The target, a DUF2243 domain-containing protein from Pantoea: MSLPERKDPRRSLMATIPLGVGMMAALDEVVFHQLLAWHHFFDWGTPAFSLLSDGILHSGELIFFVAGFYLFADLRRRQAIDRLPAWAGFFFGLGGFQLFDGIVDHKLLRLHQVRYVDNLLLYDLTWNAAGLLLLLIGWMLLRRSAGKR

The starting binder, a nanobody: QVQLVESGGGLVQPGGSLRLSCAASGFTSLEFREYIMGWFRQAPGQGLEAVAAINGLGIATYYADSVKGRFTISRDNSKNTLYLQMNSLRAEDTAVYYCAAVNALFPPPGGGPDYWGQGTLVTVSS

The predicted pose of the binder on its target:
């Protein structure tokens, strides 16, 4: 006779952060690197190296997906998923990647910019605001989860 | 060996415009599109200043703060040509303008540009 599994809010949050990071990295790669071609991960090498740098980013997103999926699948198998912390973690991953990219990659390391246009400031503000909004959503979901416990 | 030849310099009044061209030739192992291209300038009695740069794909650009919003770098890889559109020219833009090419291997690059043009004089005066 087995005991019922208890929901695990902490592990539900931690498993989905890598999923959110991987998802935002994948969206950035597909939309801005490939479809719109506004930039590549590293813009100041040969064209071939820009593609290689995108491949490195893509490999990183896949590693985060695999890690997050493995952790999430284990929680699901044990019926331990707590839905609100899981969504909160996912949004923290999305927003965390977006802000890291918008601040560190774009402005500190200067690997690339959102788009090489005269009104870049508008694009930077929109990029970082989207990241902040995603973090706010994650925080609100986490607050809501704490209130129901 | 890569050779770079600038053209389009001349005398212009403040507020006017000029378009510089840089024709590239002499490629052996790397095509024009493999080079990061740039414009540098040297005003009388001044050191060399980087003005603008553009990557091989023509997507990423750099501009010195002194020229942002007034100058536009572009390239045509089918014609092996680099351009600099200079608008709203000011007296302080007076300089010899040099086209330059960087073999864009993965960092760190050695030193400055690998190839230089002979320069074209731009004079902005009333």
């Amino acid at each position: 006779m087995s005991l019922p599994e208890r929901k695990d809010p902490r592990r539900s949050l931690m498993a989905t952060i890598p999923l959110g990071v991987g998802m935002m990295a994948a969206l950035d790669e597909v939309v801005f690197h490939q479809l719109l071609a506004w930039h590549h991960f590293f813009d100041w090498g040969t064209p071939a190296f820009s593609l290689l740098s995108d491949g490195i980013l893509h490999s990183g997103e896949l590693i985060f997906f695999v890690a997050g999926f493995y952790l999430f699948a284990d929680l699901r198998r044990r019926q331990a998923i707590d839905r609100l912390p899981a969504w909160a973690g996912f949004f923290f991953g999305l927003g965390g990647f977006q802000l890291f990219d918008g601040i560190v990659d774009h402005k500190l390391l200067r690997l690339h910019q959102v788009r090489y246009v005269d009104n870049l400031l508008l694009y930077d503000l929109t990029w970082n605001a989207a990241g902040l909004l995603l973090l706010l959503i994650g925080w609100m979901l986490l607050r809501r989860s704490a209130g129901k416990r | 060996q890569v050779q770079l030849v600038e053209s389009g310099g001349g005398l212009v009044q403040p507020g006017g415009s000029l378009r510089l061209s840089c024709a590239a030739s002499g490629f052996t192992s790397l095509e024009f599109r493999e080079y990061i291209m740039g414009w540098f300038r040297q005003a009388p009695g001044q050191g060399l200043e980087a003005v603008a740069a553009i990557n091989g794909l023509g997507i990423a650009t750099y501009y010195a703060d002194s020229v942002k919003g007034r100058f536009t770098i572009s390239r045509d890889n089918s014609k092996n040509t680099l351009y600099l559109q200079m608008n709203s020219l000011r007296a302080e833009d007076t300089a010899v303008y040099y086209c330059a090419a960087v073999n864009a291997l993965f960092p760190p690059p050695g030193g400055g540009p690998d190839y230089w043009g002979q320069g074209t004089l731009v004079t902005v005066s009333s």

The site comprises target loop residues between A37 and T46, the helical P47 and S50, and Y116 and D118 in another loop. At the start, binder I36, N55, A60 and Y62 gather around target W44, and N55 also hydrogen-bonds to the backbone of target D43. Binder L57 rests on target P47, and binder A104 on target G45 and T46. Numbering runs sequentially along each chain, without an antibody scheme. All structures and effects on binding here are a prediction model's presumably sensible guesses, and none has been measured.

Binder I59, in CDR2, only grazes target A37, W38, H39, H40 and Y116. What does I59L do?

Computed binding stays about level, and the starting design is kept. Leucine settles against target W38 and H39, so moving the side chain's branch point seems to alter the local fit without net benefit.

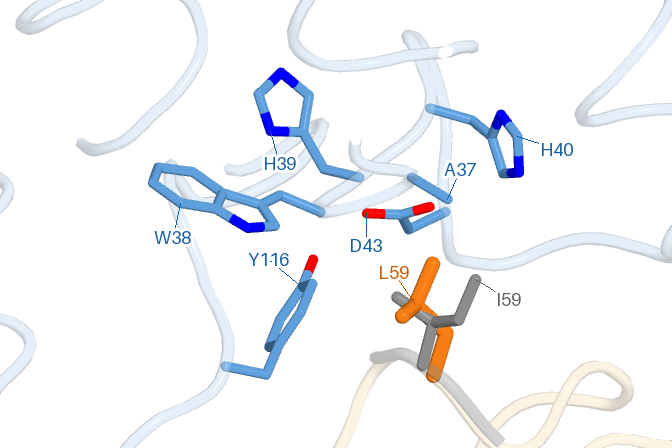
I59L near target A37, W38, H39, H40, D43 and Y116, with the old side chain gray, the new one orange and target residues blue. Dashes in these pictures mark polar contacts in a single prediction; the description keeps to bonds found in a majority of the models.

In CDR3, binder F106 has no lasting contact with the target. How does F106M fare?

The calculation has no real preference, so F106 stays. Methionine finds no stable partner either, although neighboring binder L105 now leans on target T46.

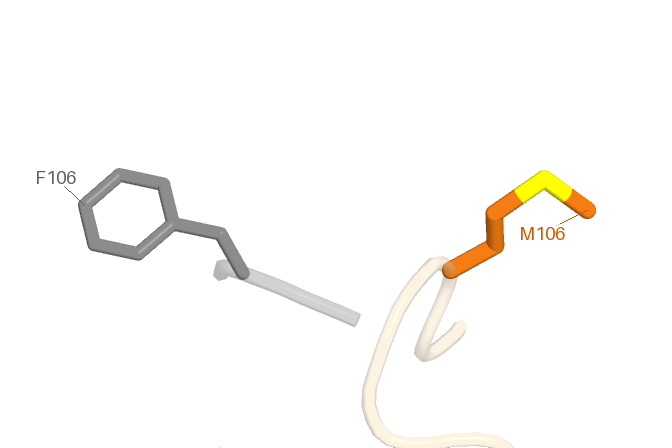
F106M, with the old binder laid onto the new pose and no target residue near enough to draw.

Binder E34, in CDR1, brushes target T46 and P47. What follows from E34L?

The mutant is strongly disfavored by the calculation and is dropped. It can no longer be placed reliably on the target. Glutamate's faint contacts do not explain this, though a polar residue may suit the loop better than a hydrophobic one.

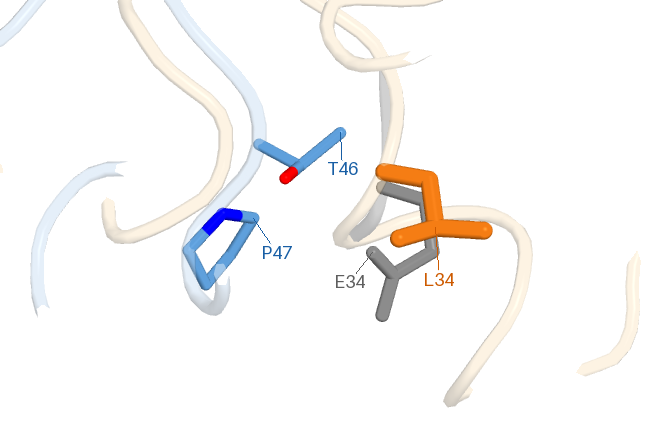
E34L laid onto the earlier design's pose, beside target T46 and P47.

Binder T61, in CDR2, lies at the fringe of target W44 and Y116. What happens with T61D?

Computed binding goes down sharply, and threonine is retained. No dependable binding arrangement emerges. One possibility is that the added negative charge is unwelcome near target D43.

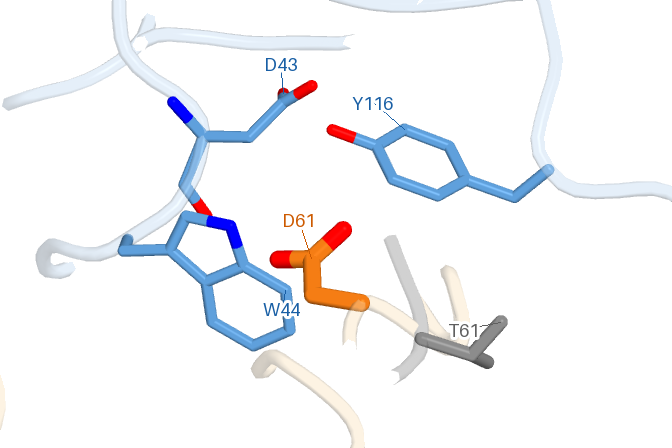
T61D laid onto the earlier design's pose, with target D43, W44 and Y116.

Binder I36, in CDR1, sits against target W44. How does the interface respond to I36F?

The modelled interaction gets weaker, so the starting design remains the best design so far. The new ring reaches target W44 and G45, while binder I59 gains contact with target Y116 and binder L105 with target T46. However, binder N55 and Y62 lose their packing on W44. In these surroundings, fitting the ring may cost more than it returns.

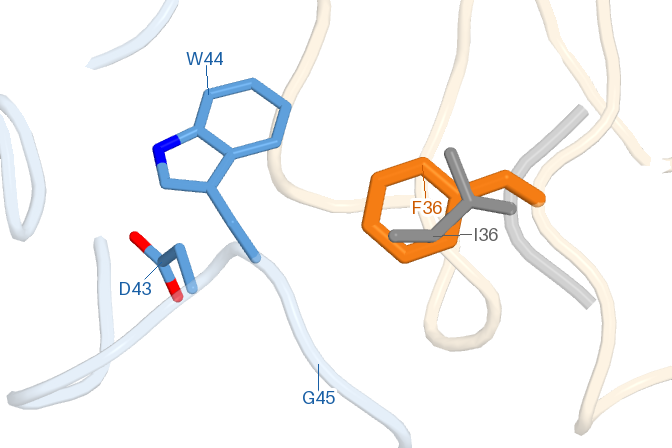
I36F beside target D43, W44 and G45.

Binder A104, in CDR3, presses on target G45 and T46. What comes of removing its methyl group with A104G?

This mutant is expected to be a stronger binder and becomes the best design so far. Glycine itself only skims the target, but binder F106 now lies against target W44 and forms a backbone-to-backbone hydrogen bond with it. Binder I36 also reaches target G45. Losing the methyl probably gives CDR3 the room or flexibility to align with the target loop.

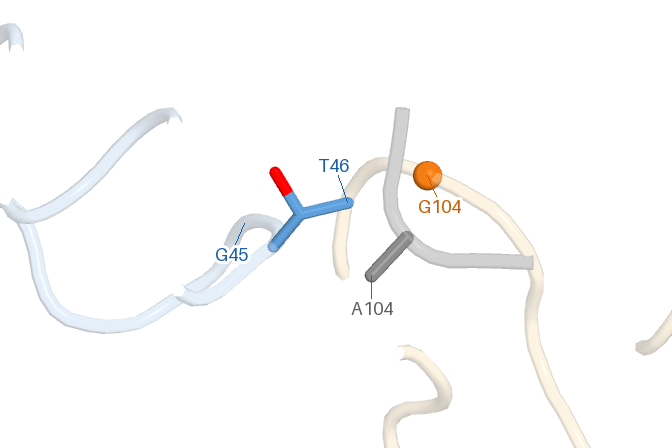
A104G beside target G45 and T46.

With G104 carried forward, binder T61 still makes only glancing contact with target W44 and Y116. What is the effect of T61M?

The modelled interaction is about as strong as before, and the mutation is not kept. Methionine touches the same residues just as lightly. Threonine's hydroxyl therefore appears dispensable, and extra length finds no use.

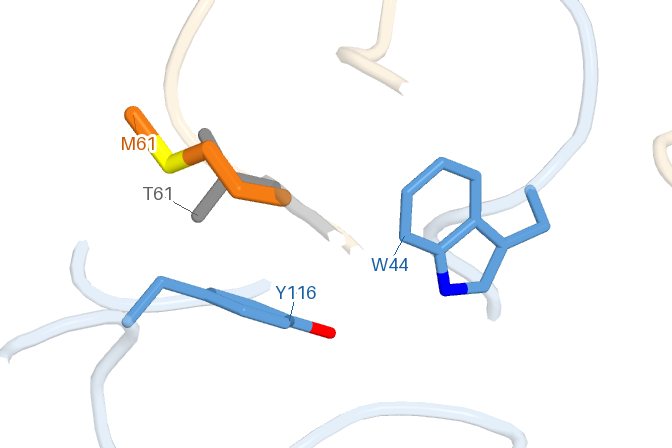
T61M near target W44 and Y116.

And T61G, which removes that binder side chain from the edge of target W44 and Y116?

The calculation disfavors it heavily, so T61 stays. The mutant has no trustworthy placement on the target. Since methionine is tolerated, this position may need an uncharged side chain to support the shape of CDR2, which flexible glycine could loosen.

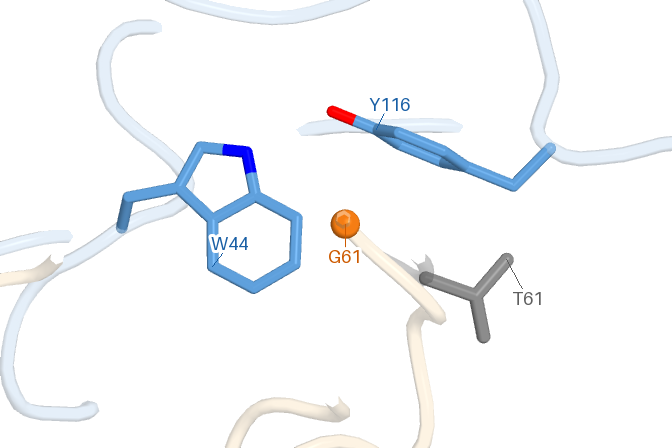
T61G laid onto the earlier design's pose, near target W44 and Y116.

In the best design so far, binder I59 rests on target Y116. What does I59L do in this setting?

Computed binding hardly moves, and isoleucine remains. Leucine only grazes target A37 and Y116, suggesting that the exact packing of these similar hydrophobic side chains matters little.

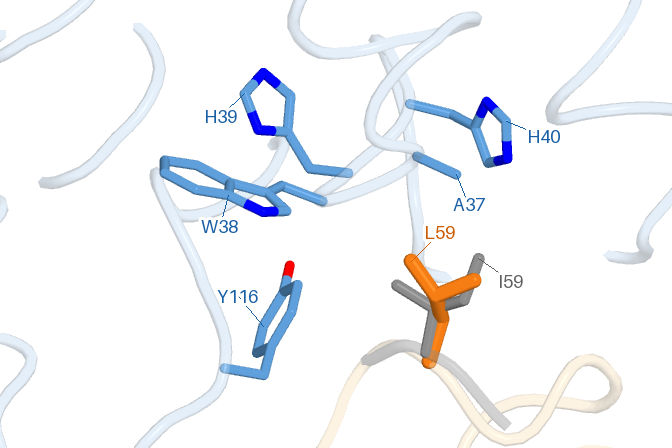
I59L among target A37, W38, H39, H40 and Y116.

Binder E34 is still just within reach of target T46 and P47. How does E34D compare?

It is expected to bind about equally well and is not adopted. Aspartate keeps the same light contacts. Set beside the earlier leucine mutant, this hints that charge or polarity counts for more than length here.

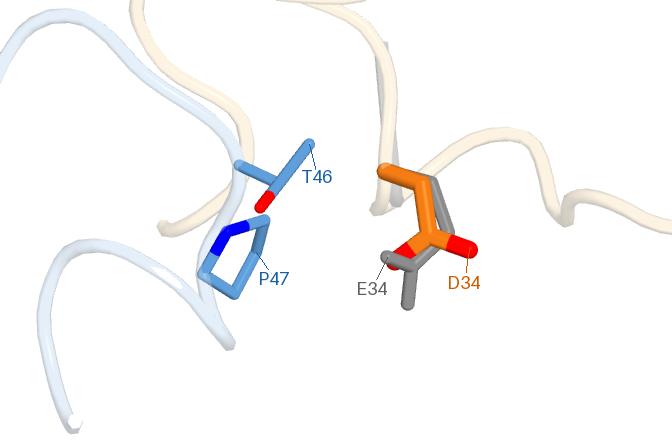
E34D beside target T46 and P47.

Binder F106 now meets target W44 through both packing and a backbone hydrogen bond. What does adding a hydroxyl with F106Y bring?

The calculation is essentially indifferent, and phenylalanine stays. Tyrosine preserves the hydrogen bond but loses the packing, so that packing may contribute only modestly.

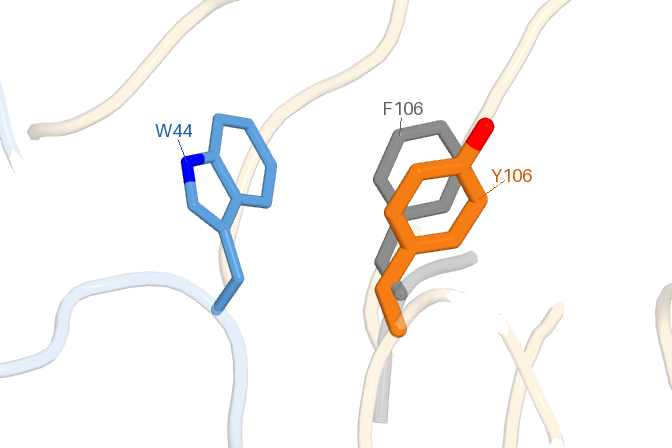
F106Y next to target W44.

What if binder F106, lying against target W44, loses its ring altogether through F106S?

Computed binding holds roughly steady, leaving the best design so far unchanged. Serine has no persistent target contact, and binder I36 lets go of target G45. Meanwhile binder G104 forms a backbone-to-backbone hydrogen bond with target T46, binder L105 rests on T46, and binder P107 meets target W44. CDR3 seems to compensate by finding another arrangement.

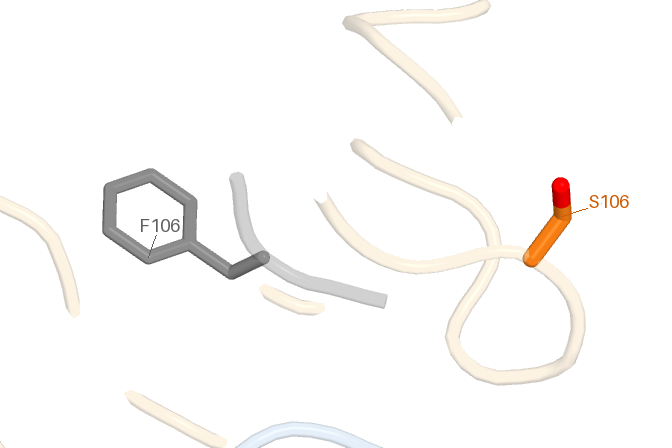
F106S, with the old binder laid onto the new pose and no target residue close enough to show.

Binder I36 contacts both target W44 and G45. Where does I36L lead?

The modelled interaction is little changed, and the mutation is set aside. Leucine keeps the contact with W44 and gives up G45. Either aliphatic shape appears adequate against the target's tryptophan.

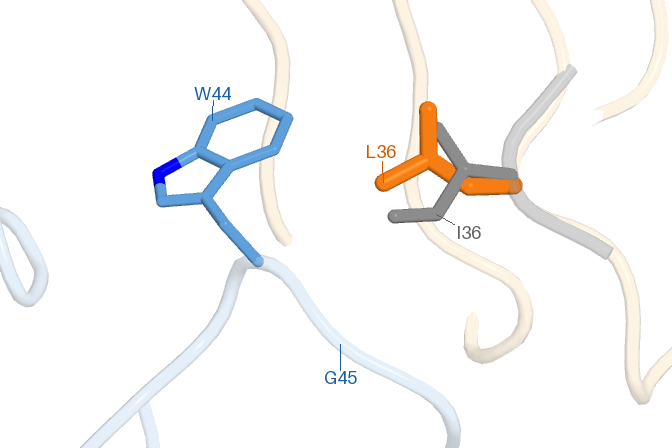
I36L beside target W44 and G45.

Binder A60, in CDR2, nestles among target D43, W44 and Y116. What is the result of A60G?

This mutant is expected to be a weaker binder, so alanine is kept. Glycine retains only marginal contact with W44 and Y116. The methyl probably fills a small hollow, and unlike at binder position 104, its removal brings no new contacts elsewhere.

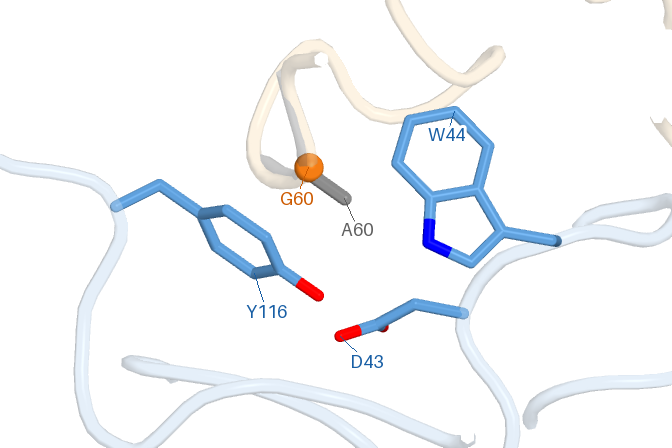
A60G among target D43, W44 and Y116.

How does the design fare when binder I36, against target W44 and G45, is enlarged by I36W?

Computed binding goes up, making I36W+A104G the best design so far. Tryptophan lies against target W44 and hydrogen-bonds to the backbone of target G45, although binder A60 and Y62 no longer pack against W44. Its indole NH offers a donor that isoleucine, leucine and phenylalanine lack, which may explain the gain. Phenylalanine was tried only alongside binder A104, however, so the two rings are not directly comparable.

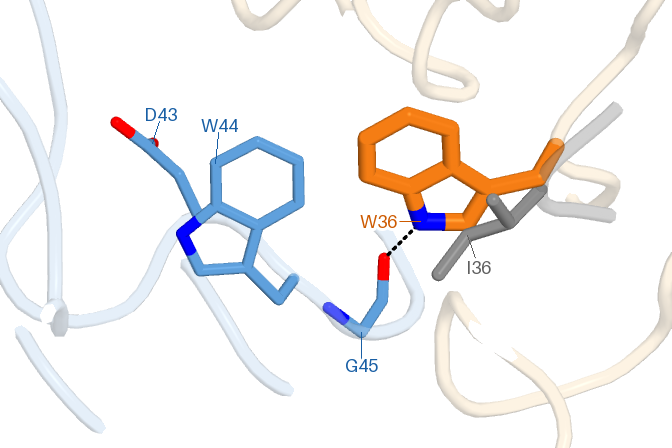
I36W beside target D43, W44 and G45.

With binder W36 in place, binder F106 keeps its packing and backbone hydrogen bond to target W44. What does F106G do?

The modelled interaction gets much weaker, and F106 is retained. The hydrogen bond survives and binder A60 regains W44, but the packing from position 106 is gone. Because serine was tolerated earlier, ring loss alone is an incomplete explanation. Glycine may make CDR3 too mobile, or the ring may matter more once W36 is present.

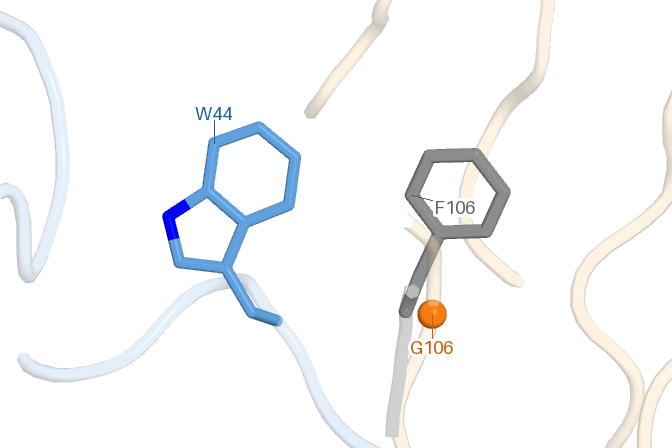
F106G next to target W44.

Binder G104 only skims target W44, G45 and T46. What happens when G104A restores the original methyl?

Computed binding falls steeply, so glycine stays. The mutant, which amounts to I36W alone, has no convincing bound position. Alanine was compatible with binder I36, so the benefit of W36 evidently depends on G104. A large ring and the methyl may compete for space near target G45, which would also fit the I36F result.

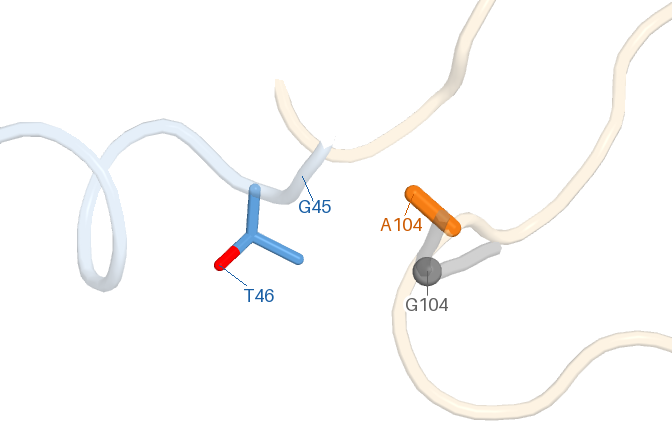
G104A beside target G45 and T46.

The best design overall is I36W+A104G. It is expected to be a much stronger binder than the starting nanobody, with moderate confidence in its predicted interface.

Its sequence: QVQLVESGGGLVQPGGSLRLSCAASGFTSLEFREYWMGWFRQAPGQGLEAVAAINGLGIATYYADSVKGRFTISRDNSKNTLYLQMNSLRAEDTAVYYCAAVNGLFPPPGGGPDYWGQGTLVTVSS

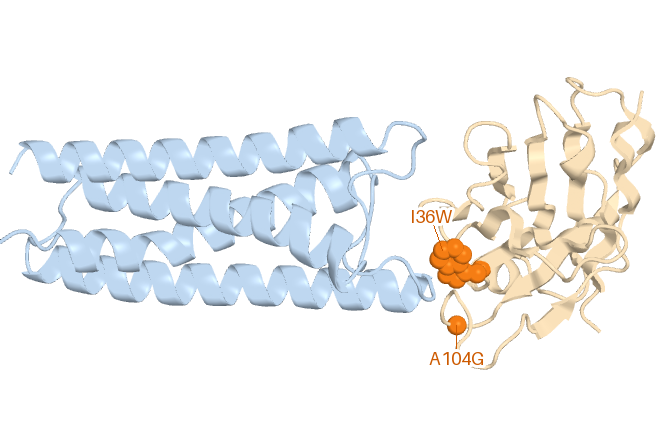
The whole final complex, with the target pale blue, the binder pale orange and the positions changed by I36W+A104G as orange spheres.

Against this target, the predictions favor a binder that packs against target W44 while hydrogen-bonding to the backbone from D43 to G45. Binder N55 bonds to D43, the backbone of binder F106 to W44, and binder W36 to G45. The preferred pairing is tryptophan at binder position 36 with glycine at 104. Around this center, binder A60 fits against target D43 and Y116, and hydrophobic side chains cover the rim: binder L57 on target P47, binder I59 on target A37 and Y116, and binder L105 on target F42. Binder N55, L57 and L105 were never varied, so their roles rest on modelled contacts alone.

Before W36 is introduced, the binder tolerates aspartate at 34, leucine at 59, methionine at 61, and tyrosine or serine at 106, all without computed gain. The predictions argue against glycine at 60, 61 or 106, and against phenylalanine or tryptophan at 36 combined with alanine at 104. They also disfavor leucine at 34 and aspartate at 61, even though those positions hardly meet the target.